# Fitting a helical minibinder to a RidA family protein

A surface rich in charged side chains poses a chemical problem: water already solvates it well, so a binder must replace the hydrogen bonds it displaces. The site on this bacterial RidA family protein is such a surface. One helix presents carboxylates, an arginine and a glutamine around a small patch of leucine and alanine, with loops on either side.

Target sequence: MSDIKRWQGQAKGRNRAVEHEGIVYTVATAGAPDRAIQEQTRLALQAIDDNLADAGSDKTRLLSVQIFLEDMDQKSAMDEVWCDWVGEDWQGWPQRACVGAKLAPNTLVEIVVTAAKN

Starting sequence of the 91-residue minibinder: GLSPEEEEEQEERQQRSYQARQKVRAVIADVDRENTKVFIELDALQQQLAGAGEGQRDDLKARIAELEAQIAPYKAQQAELDEERVALRPQ

The two are predicted to dock like this:
């Protein structure tokens, strides 16, 4: 029986990352409301980047990504930041969905990630 | 693997590193706040460019380029802060 590994974040009631049987789960928002969509996306991806690294993974190991946007008209602006972050090597790209959803006040984007451990 | 004591020490180092990296993220967010109005204007101009007739496109492109030049030093500052954040990851 393999253990479940957890990395504590700042929020009560949830961890910033979990790993079980070689799969890492993490999610982030910007943590800084009232920023433009490009800025919130970058901040969320920085948090994802750190959580993956701490859990023994990285952005070349992505499996599945789900992006929630408060305003789907902002998808192109979000995607510019995403594409810069994920890089040009298609063999490292995850499968991904991007859908509209009501988010917490002034939160424009939330990014849910699974990745394989290294 | 690690002993229970070694695992606790690793977790404490990682938690301290995580908290330090969150402080750098807060500084990055403060730098971003100073640029938020420029990013909002840039997005609006790019939407105008998408719908513009040919007579207006050169003026819109020039204004976009001006705003992109305005944010370039902040992008460089953000890249330096991001490298600082990564350097704080545990050994």
């Amino acid at each position: 029986m393999s253990d479940i590994k957890r990395w504590q974040g700042q929020a009560k009631g949830r961890n910033r990352a979990v790993e079980h049987e070689g799969i890492v789960y993490t999610v982030a928002t910007a943590g800084a409301p009232d920023r433009a969509i490009q800025e919130q996306t970058r901040l969320a991806l920085q948090a994802i980047d750190d959580n993956l690294a701490d859990a023994g993974s990285d952005k070349t190991r992505l499996l599945s990504v789900q992006i929630f946007l408060e305003d789907m008209d902002q998808k192109s602006a979000m995607d510019e930041v995403w594409c810069d972050w994920v890089g040009e090597d298609w063999q490292g790209w995850p499968q991904r969905a991007c859908v509209g959803a009501k988010l917490a006040p002034n939160t424009l984007v939330e990014i849910v990630v699974t990745a394989a451990k290294n | 693997g690690l002993s229970p004591e070694e695992e606790e020490e690793q977790e404490e180092r990682q938690q301290r590193s995580y908290q330090a990296r969150q402080k750098v993220r807060a500084v990055i967010a403060d730098v971003d706040r100073e640029n938020t109005k420029v990013f909002i204007e840039l997005d609006a101009l790019q939407q105008q460019l998408a719908g513009a007739g040919e007579g207006q496109r050169d003026d819109l492109k020039a204004r976009i380029a001006e705003l992109e030049a305005q944010i370039a030093p902040y992008k460089a500052q953000q890249a330096e802060l991001d490298e600082e954040r990564v350097a704080l990851r545990p050994q």

All structures and outcomes here are computed predictions, not measurements. Target residues are labelled as such, and all others belong to the binder. Each mutant is made from, and compared with, the parent sequence, meaning the best design so far.

In the starting model, binder helix 1 runs from target W7, past target L43, to target E39. Helix 2 and the following loop face target Q46, D49, D50 and A53.

## Along helix 1

The first substitution, Y18P, replaces a tyrosine that rests against target G9 and R16. The mutant is predicted to be a far worse binder than the parent sequence, and it cannot be placed reliably on the target. Proline removes the aromatic ring and lacks the backbone NH that a helix uses, so both packing and helix geometry may suffer.

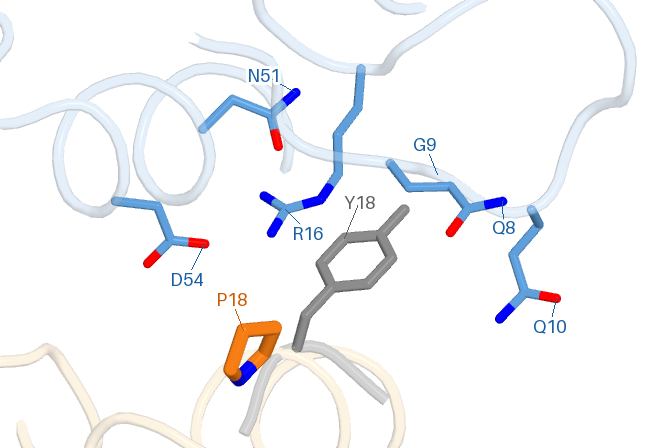
Y18P near target G9, Q10 and R16, with the old side chain gray, the new one orange and target residues blue. Each close-up shows one of several predicted models, with close polar atoms joined by dashes; some don't hold up in repeat predictions, and the text doesn't count them.

N35Q lengthens a helix 1 amide that only grazes target E39. We would expect binding to be stronger than that of the parent sequence, and N35Q is carried forward. Q35 has no steady target contact, but Y18 now reaches target Q10 and R25 hydrogen-bonds to target Q46, while Q14 loses its hydrogen bonds to the target. The benefit may come indirectly, from a shift in how the helix sits.

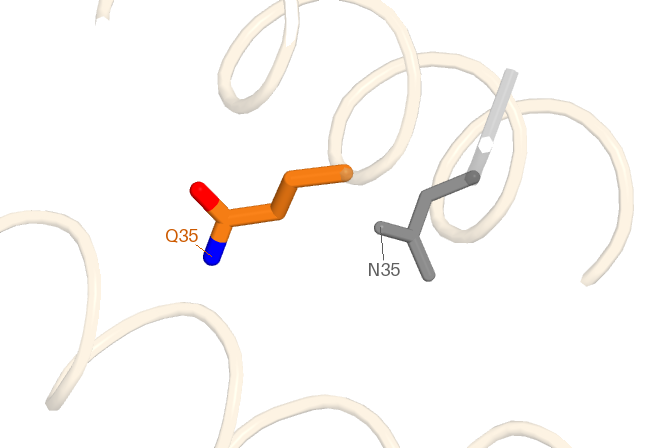
N35Q, with the old binder laid onto the new pose and no target residue near enough to draw.

A29F puts a large ring in place of an alanine that touches target L43 and hydrogen-bonds through its backbone to target R35. With this substitution, the modelled binder holds the target far less well. F29 lies against target A32 and R35 instead of target L43, and R25 loses its packing against target Q46 and A47. The ring probably needs more room than this close approach allows.

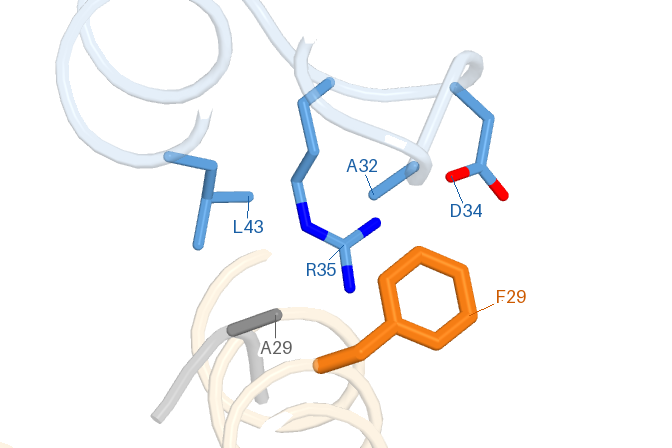
A29F among target A32, D34, R35 and L43.

F39W enlarges an aromatic residue that has no steady target contact in the parent sequence. The predicted interaction benefits, and the parent sequence now carries N35Q/F39W. W39 also stays clear of the target, so direct contact does not explain the gain. Elsewhere, R33 trades packing against target R35 for a hydrogen bond to the backbone of target P33, and D82 gains one to target Q46.

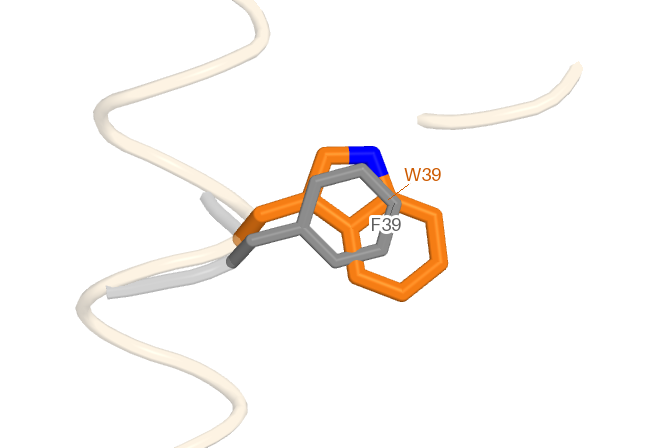
F39W, with no target residue near enough to draw.

Y18R replaces the tyrosine, now lying against target G9, Q10 and R16, with a flexible cation. Predicted affinity falls steeply, and no dependable binding geometry emerges. Arginine suits a helix, so the likelier causes are loss of the ring and repulsion from target R16.

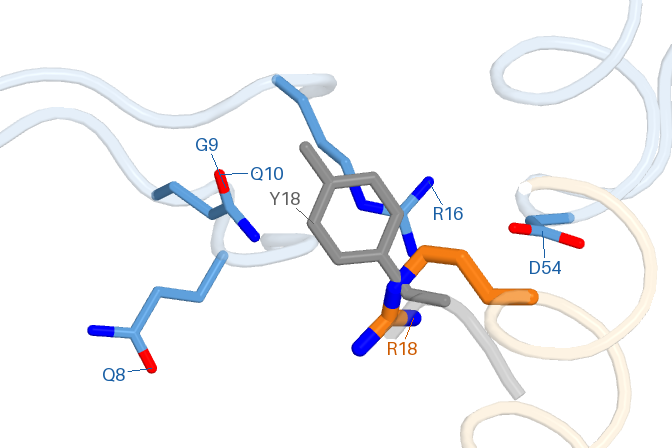
Y18R near target G9, Q10, R16 and D54.

Y18F removes only the hydroxyl from the same tyrosine. The mutant is predicted to be about as good a binder as the parent sequence, which keeps Y18. F18 still covers target G9, Q10 and R16. Taken with the proline and arginine mutants, this suggests that the ring does the work and the hydroxyl is dispensable.

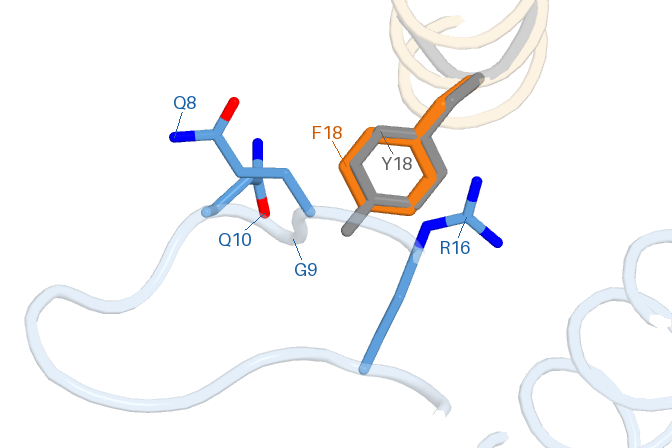
Y18F beside target Q8, G9, Q10 and R16.

R25M alters an arginine that lies across target Q46 and A47 and hydrogen-bonds to target Q46 and the backbone of target L43. We would expect weaker binding than from the parent sequence. Methionine preserves the packing, but those hydrogen bonds disappear, as does the one from D82 to target Q46. It apparently mimics arginine's hydrocarbon stem without replacing its polar tip.

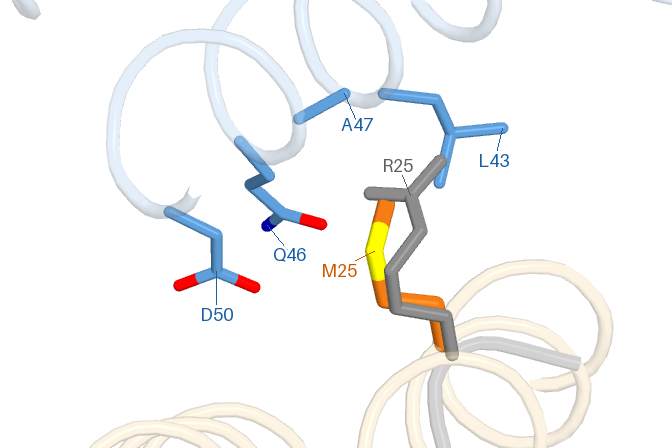
R25M facing target L43, Q46, A47 and D50.

T36S removes a methyl group from a threonine that touches target E39 and hydrogen-bonds to target R42. With serine in place, the binder is predicted to bind far worse. S36 bonds instead to target E39 and the backbone of target A36, and R25 loses its bond to target Q46. Threonine's branch may orient the hydroxyl and thereby help seat the helix.

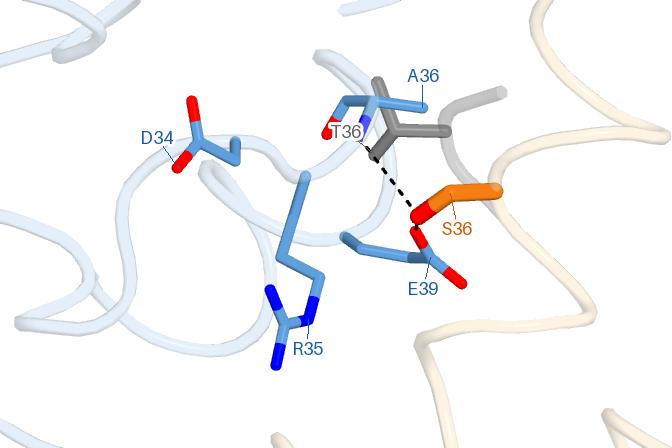
T36S near target D34, R35, A36 and E39, with the old binder laid onto the new pose.

Q22A truncates a glutamine that just brushes target Q10. The computed interaction suffers greatly. A22 makes no lasting contact, and R25, one turn away, exchanges its hydrogen bonds to target L43 and Q46 for a salt bridge with target D50. The glutamine's own contact hardly explains so large a loss, but it may help position R25.

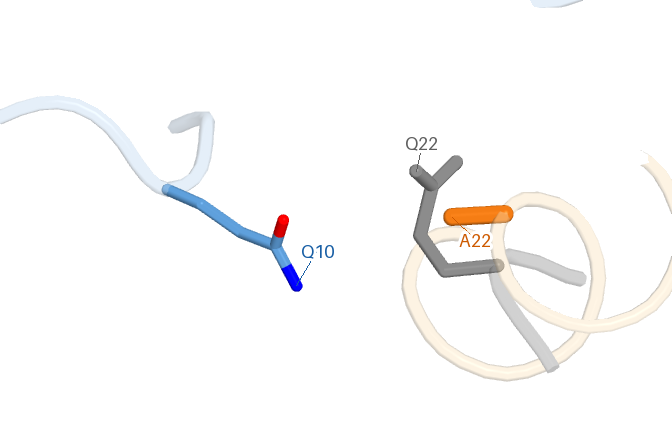
Q22A beside target Q10.

## Around target Q46 and D50

R85H changes a helix 2 arginine that lies against target Q46 and D50 and forms a salt bridge with the latter. Predicted affinity goes down. Histidine keeps the packing and hydrogen-bonds to target D50, but being shorter and mostly neutral, it is probably a poorer partner for a carboxylate.

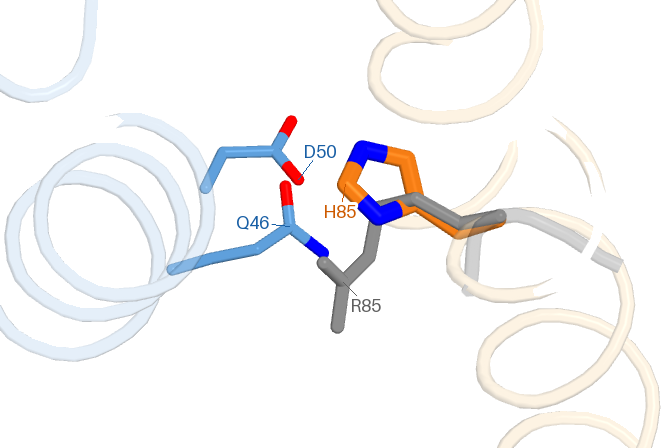
R85H facing target Q46 and D50.

R25Q puts an amide in place of the arginine that spans target L43, Q46 and A47. The mutant is modelled as a far worse binder than the parent sequence. Q25 touches target L43 and keeps the bond to its backbone, but no longer engages target Q46 or A47. Methionine retains that packing and costs less, which suggests that covering this patch matters more than the backbone bond alone.

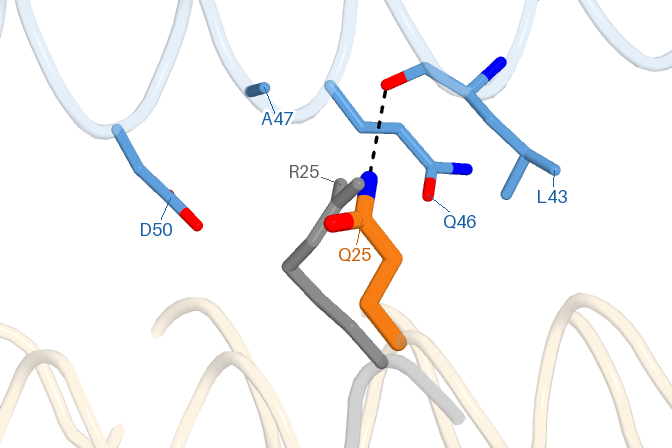
R25Q facing target L43, Q46, A47 and D50.

Q22N shortens the glutamine at the edge of target Q10 by one methylene. We would expect binding to be weaker than that of the parent sequence. N22 still skims target Q10, yet R25 again gives up its hydrogen bonds and pairs with target D50. The penalty is milder than with alanine, so a shorter amide may partly fill glutamine's role.

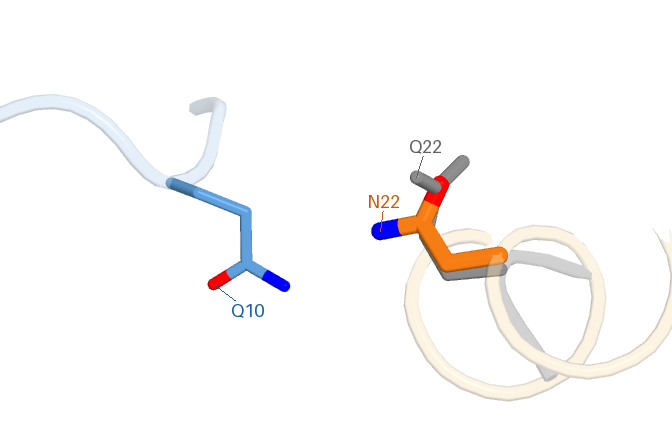
Q22N beside target Q10.

## Around target E39 and R42

D32E extends a helix 1 aspartate that forms a salt bridge with target R42 while lying against the like-charged target E39. With glutamate there, predicted binding is far worse. E32 remains beside target E39 but loses the salt bridge, and T36 also lets go of target R42. The longer chain seems to keep the repulsion while forfeiting the attraction that offsets it.

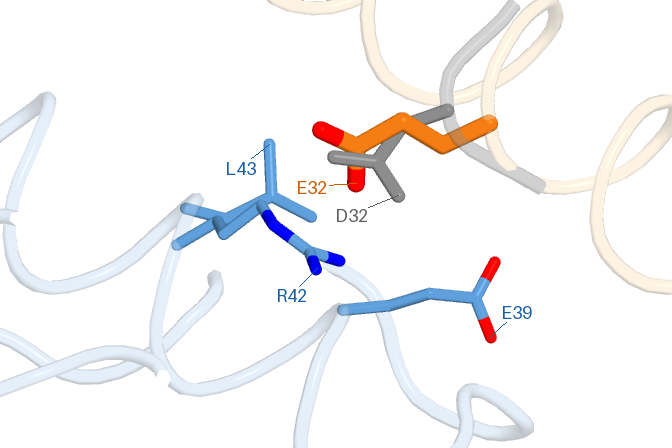
D32E near target E39, R42 and L43.

R33W replaces an arginine that sits near target R35, pairs with target E39 and hydrogen-bonds to the backbone of target P33 and D34. The modelled interaction suffers severely. W33 simply leans on target R35, with none of those polar bonds. An indole presumably cannot stand in for a guanidinium that serves both loop carbonyls and a carboxylate.

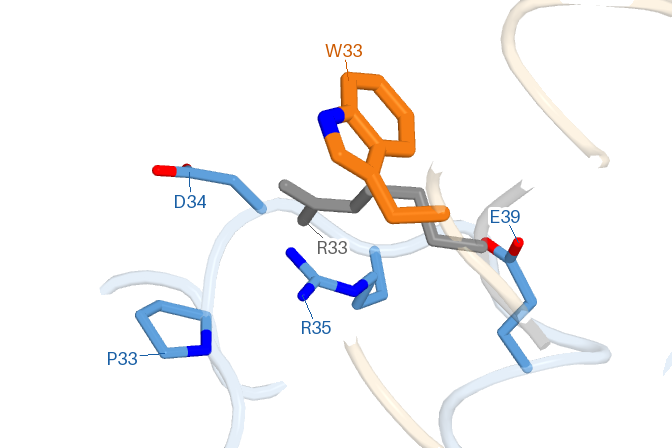
R33W near target P33, D34, R35 and E39.

## The target helix from L43 to A53

R85M puts an uncharged chain in place of the arginine that contacts target Q46 and D50. Predicted affinity drops. M85 still touches target D50, but has neither the salt bridge nor the contact with target Q46. As with histidine, packing appears unable to make up for the missing positive charge.

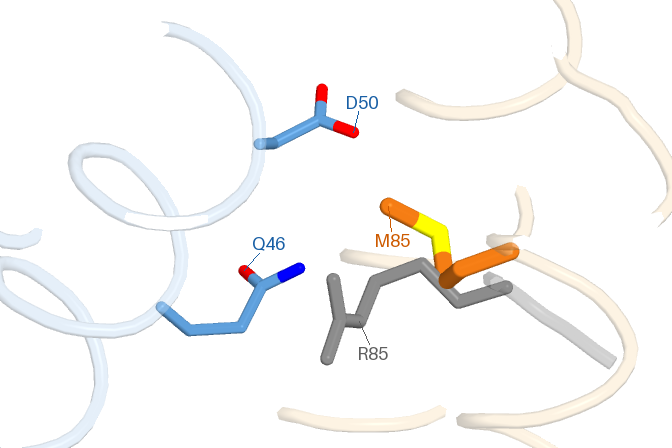
R85M facing target Q46 and D50.

R89K exchanges cations in the loop after helix 2, where arginine pairs with target D50 and rests on target A53. The mutant is predicted to be a far worse binder than the parent sequence. Its placement is too uncertain for contacts to be read. Charge alone seems insufficient, perhaps because lysine lacks arginine's broad, flat array of hydrogen-bond donors.

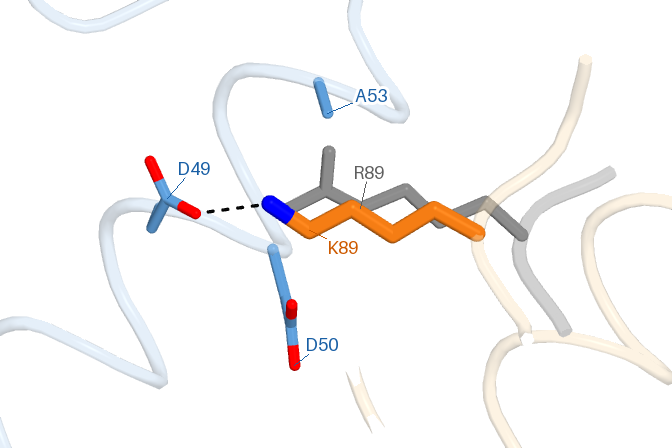
R89K near target D49, D50 and A53.

D82K reverses the charge of a helix 2 aspartate that hydrogen-bonds to target Q46. We would expect much weaker binding than from the parent sequence. K82 finds no stable partner on the target, and R25 leaves target Q46 and A47 for the backbone of target T29 and A30. Lysine cannot accept the original hydrogen bond, and its charge may also displace nearby binder arginines.

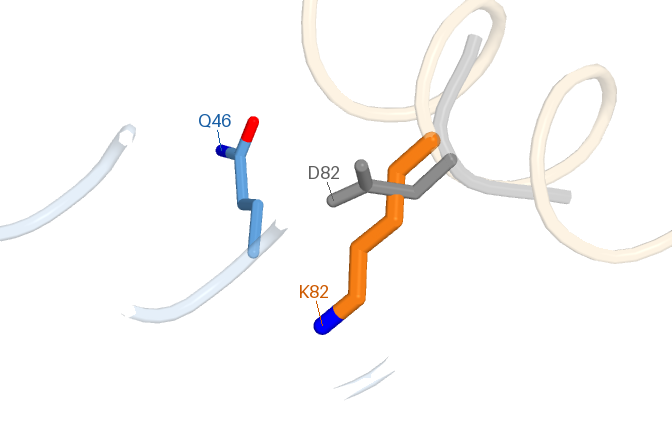
D82K beside target Q46.

R85E places a carboxylate where arginine touches target Q46 and pairs with target D50. With this substitution, the binder is expected to bind far worse, and no trustworthy arrangement of the complex emerges. Repulsion from target D50 would explain why glutamate costs more than histidine or methionine.

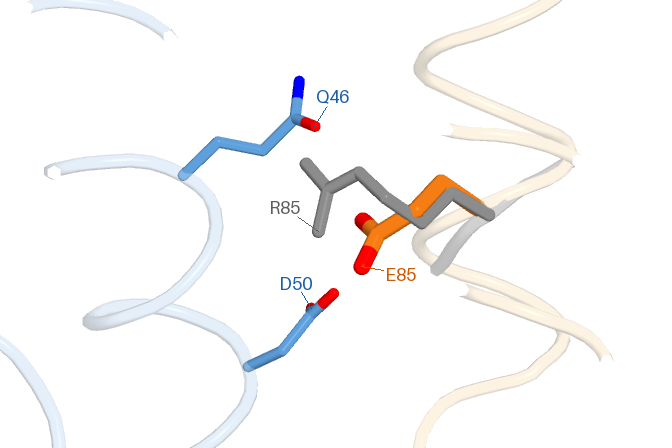
R85E near target Q46 and D50, with the mutant laid onto the earlier design's pose.

I28G removes a helix 1 side chain that rests against target Q46. The predicted interaction suffers. G28 has no persistent target contact, and R33 loses its bond to the backbone of target P33. Lost packing and glycine's tendency to loosen a helix could both contribute.

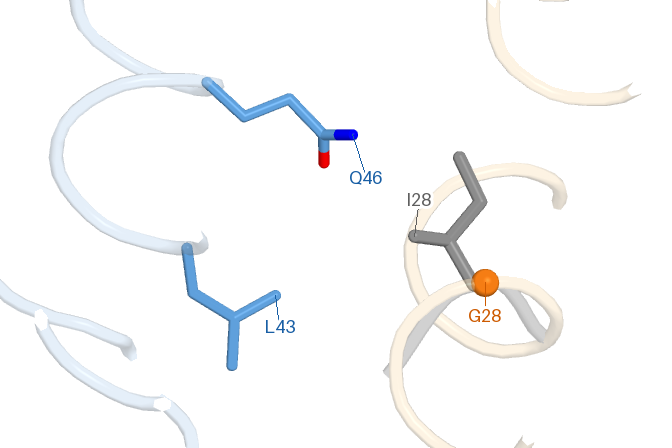
I28G near target L43 and Q46.

## The interface as a whole

The best design is N35Q/F39W. Its interface is modelled with confidence, and it is predicted to bind far better than the starting design.

Final sequence: GLSPEEEEEQEERQQRSYQARQKVRAVIADVDREQTKVWIELDALQQQLAGAGEGQRDDLKARIAELEAQIAPYKAQQAELDEERVALRPQ

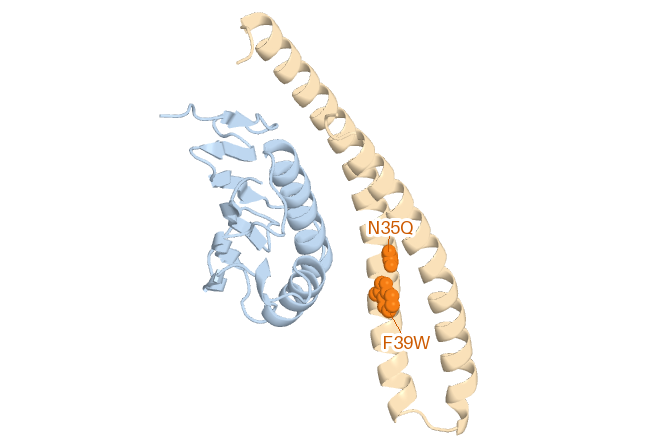
The final complex, with the target pale blue, the binder pale orange and the N35Q/F39W side chains as orange spheres.

The predictions favor a binder that matches this target's polar groups in reach and shape as well as charge. Target D50 is best served by arginines at binder positions 85 and 89, and target Q46 by R25 and D82, with I28 packed alongside. Around target E39 and R42, the preferred set is a short carboxylate at 32, arginine at 33 and threonine at 36. Position 18 calls for an aromatic ring, either tyrosine or phenylalanine, and position 29 for a small side chain against target L43. Glutamines at 22 and 35 and tryptophan at 39 are also favored despite little or no direct contact, so positions bordering the interface deserve attention.

The same predictions argue against proline or arginine at 18, glycine at 28, bulk at 29, neutral replacements at 25, 33 or 85, and charge reversal at 82 or 85. They also warn against assuming that a conservative substitution is safe: D32E, T36S and R89K each preserve the chemical class of a side chain, yet each carries a large predicted cost.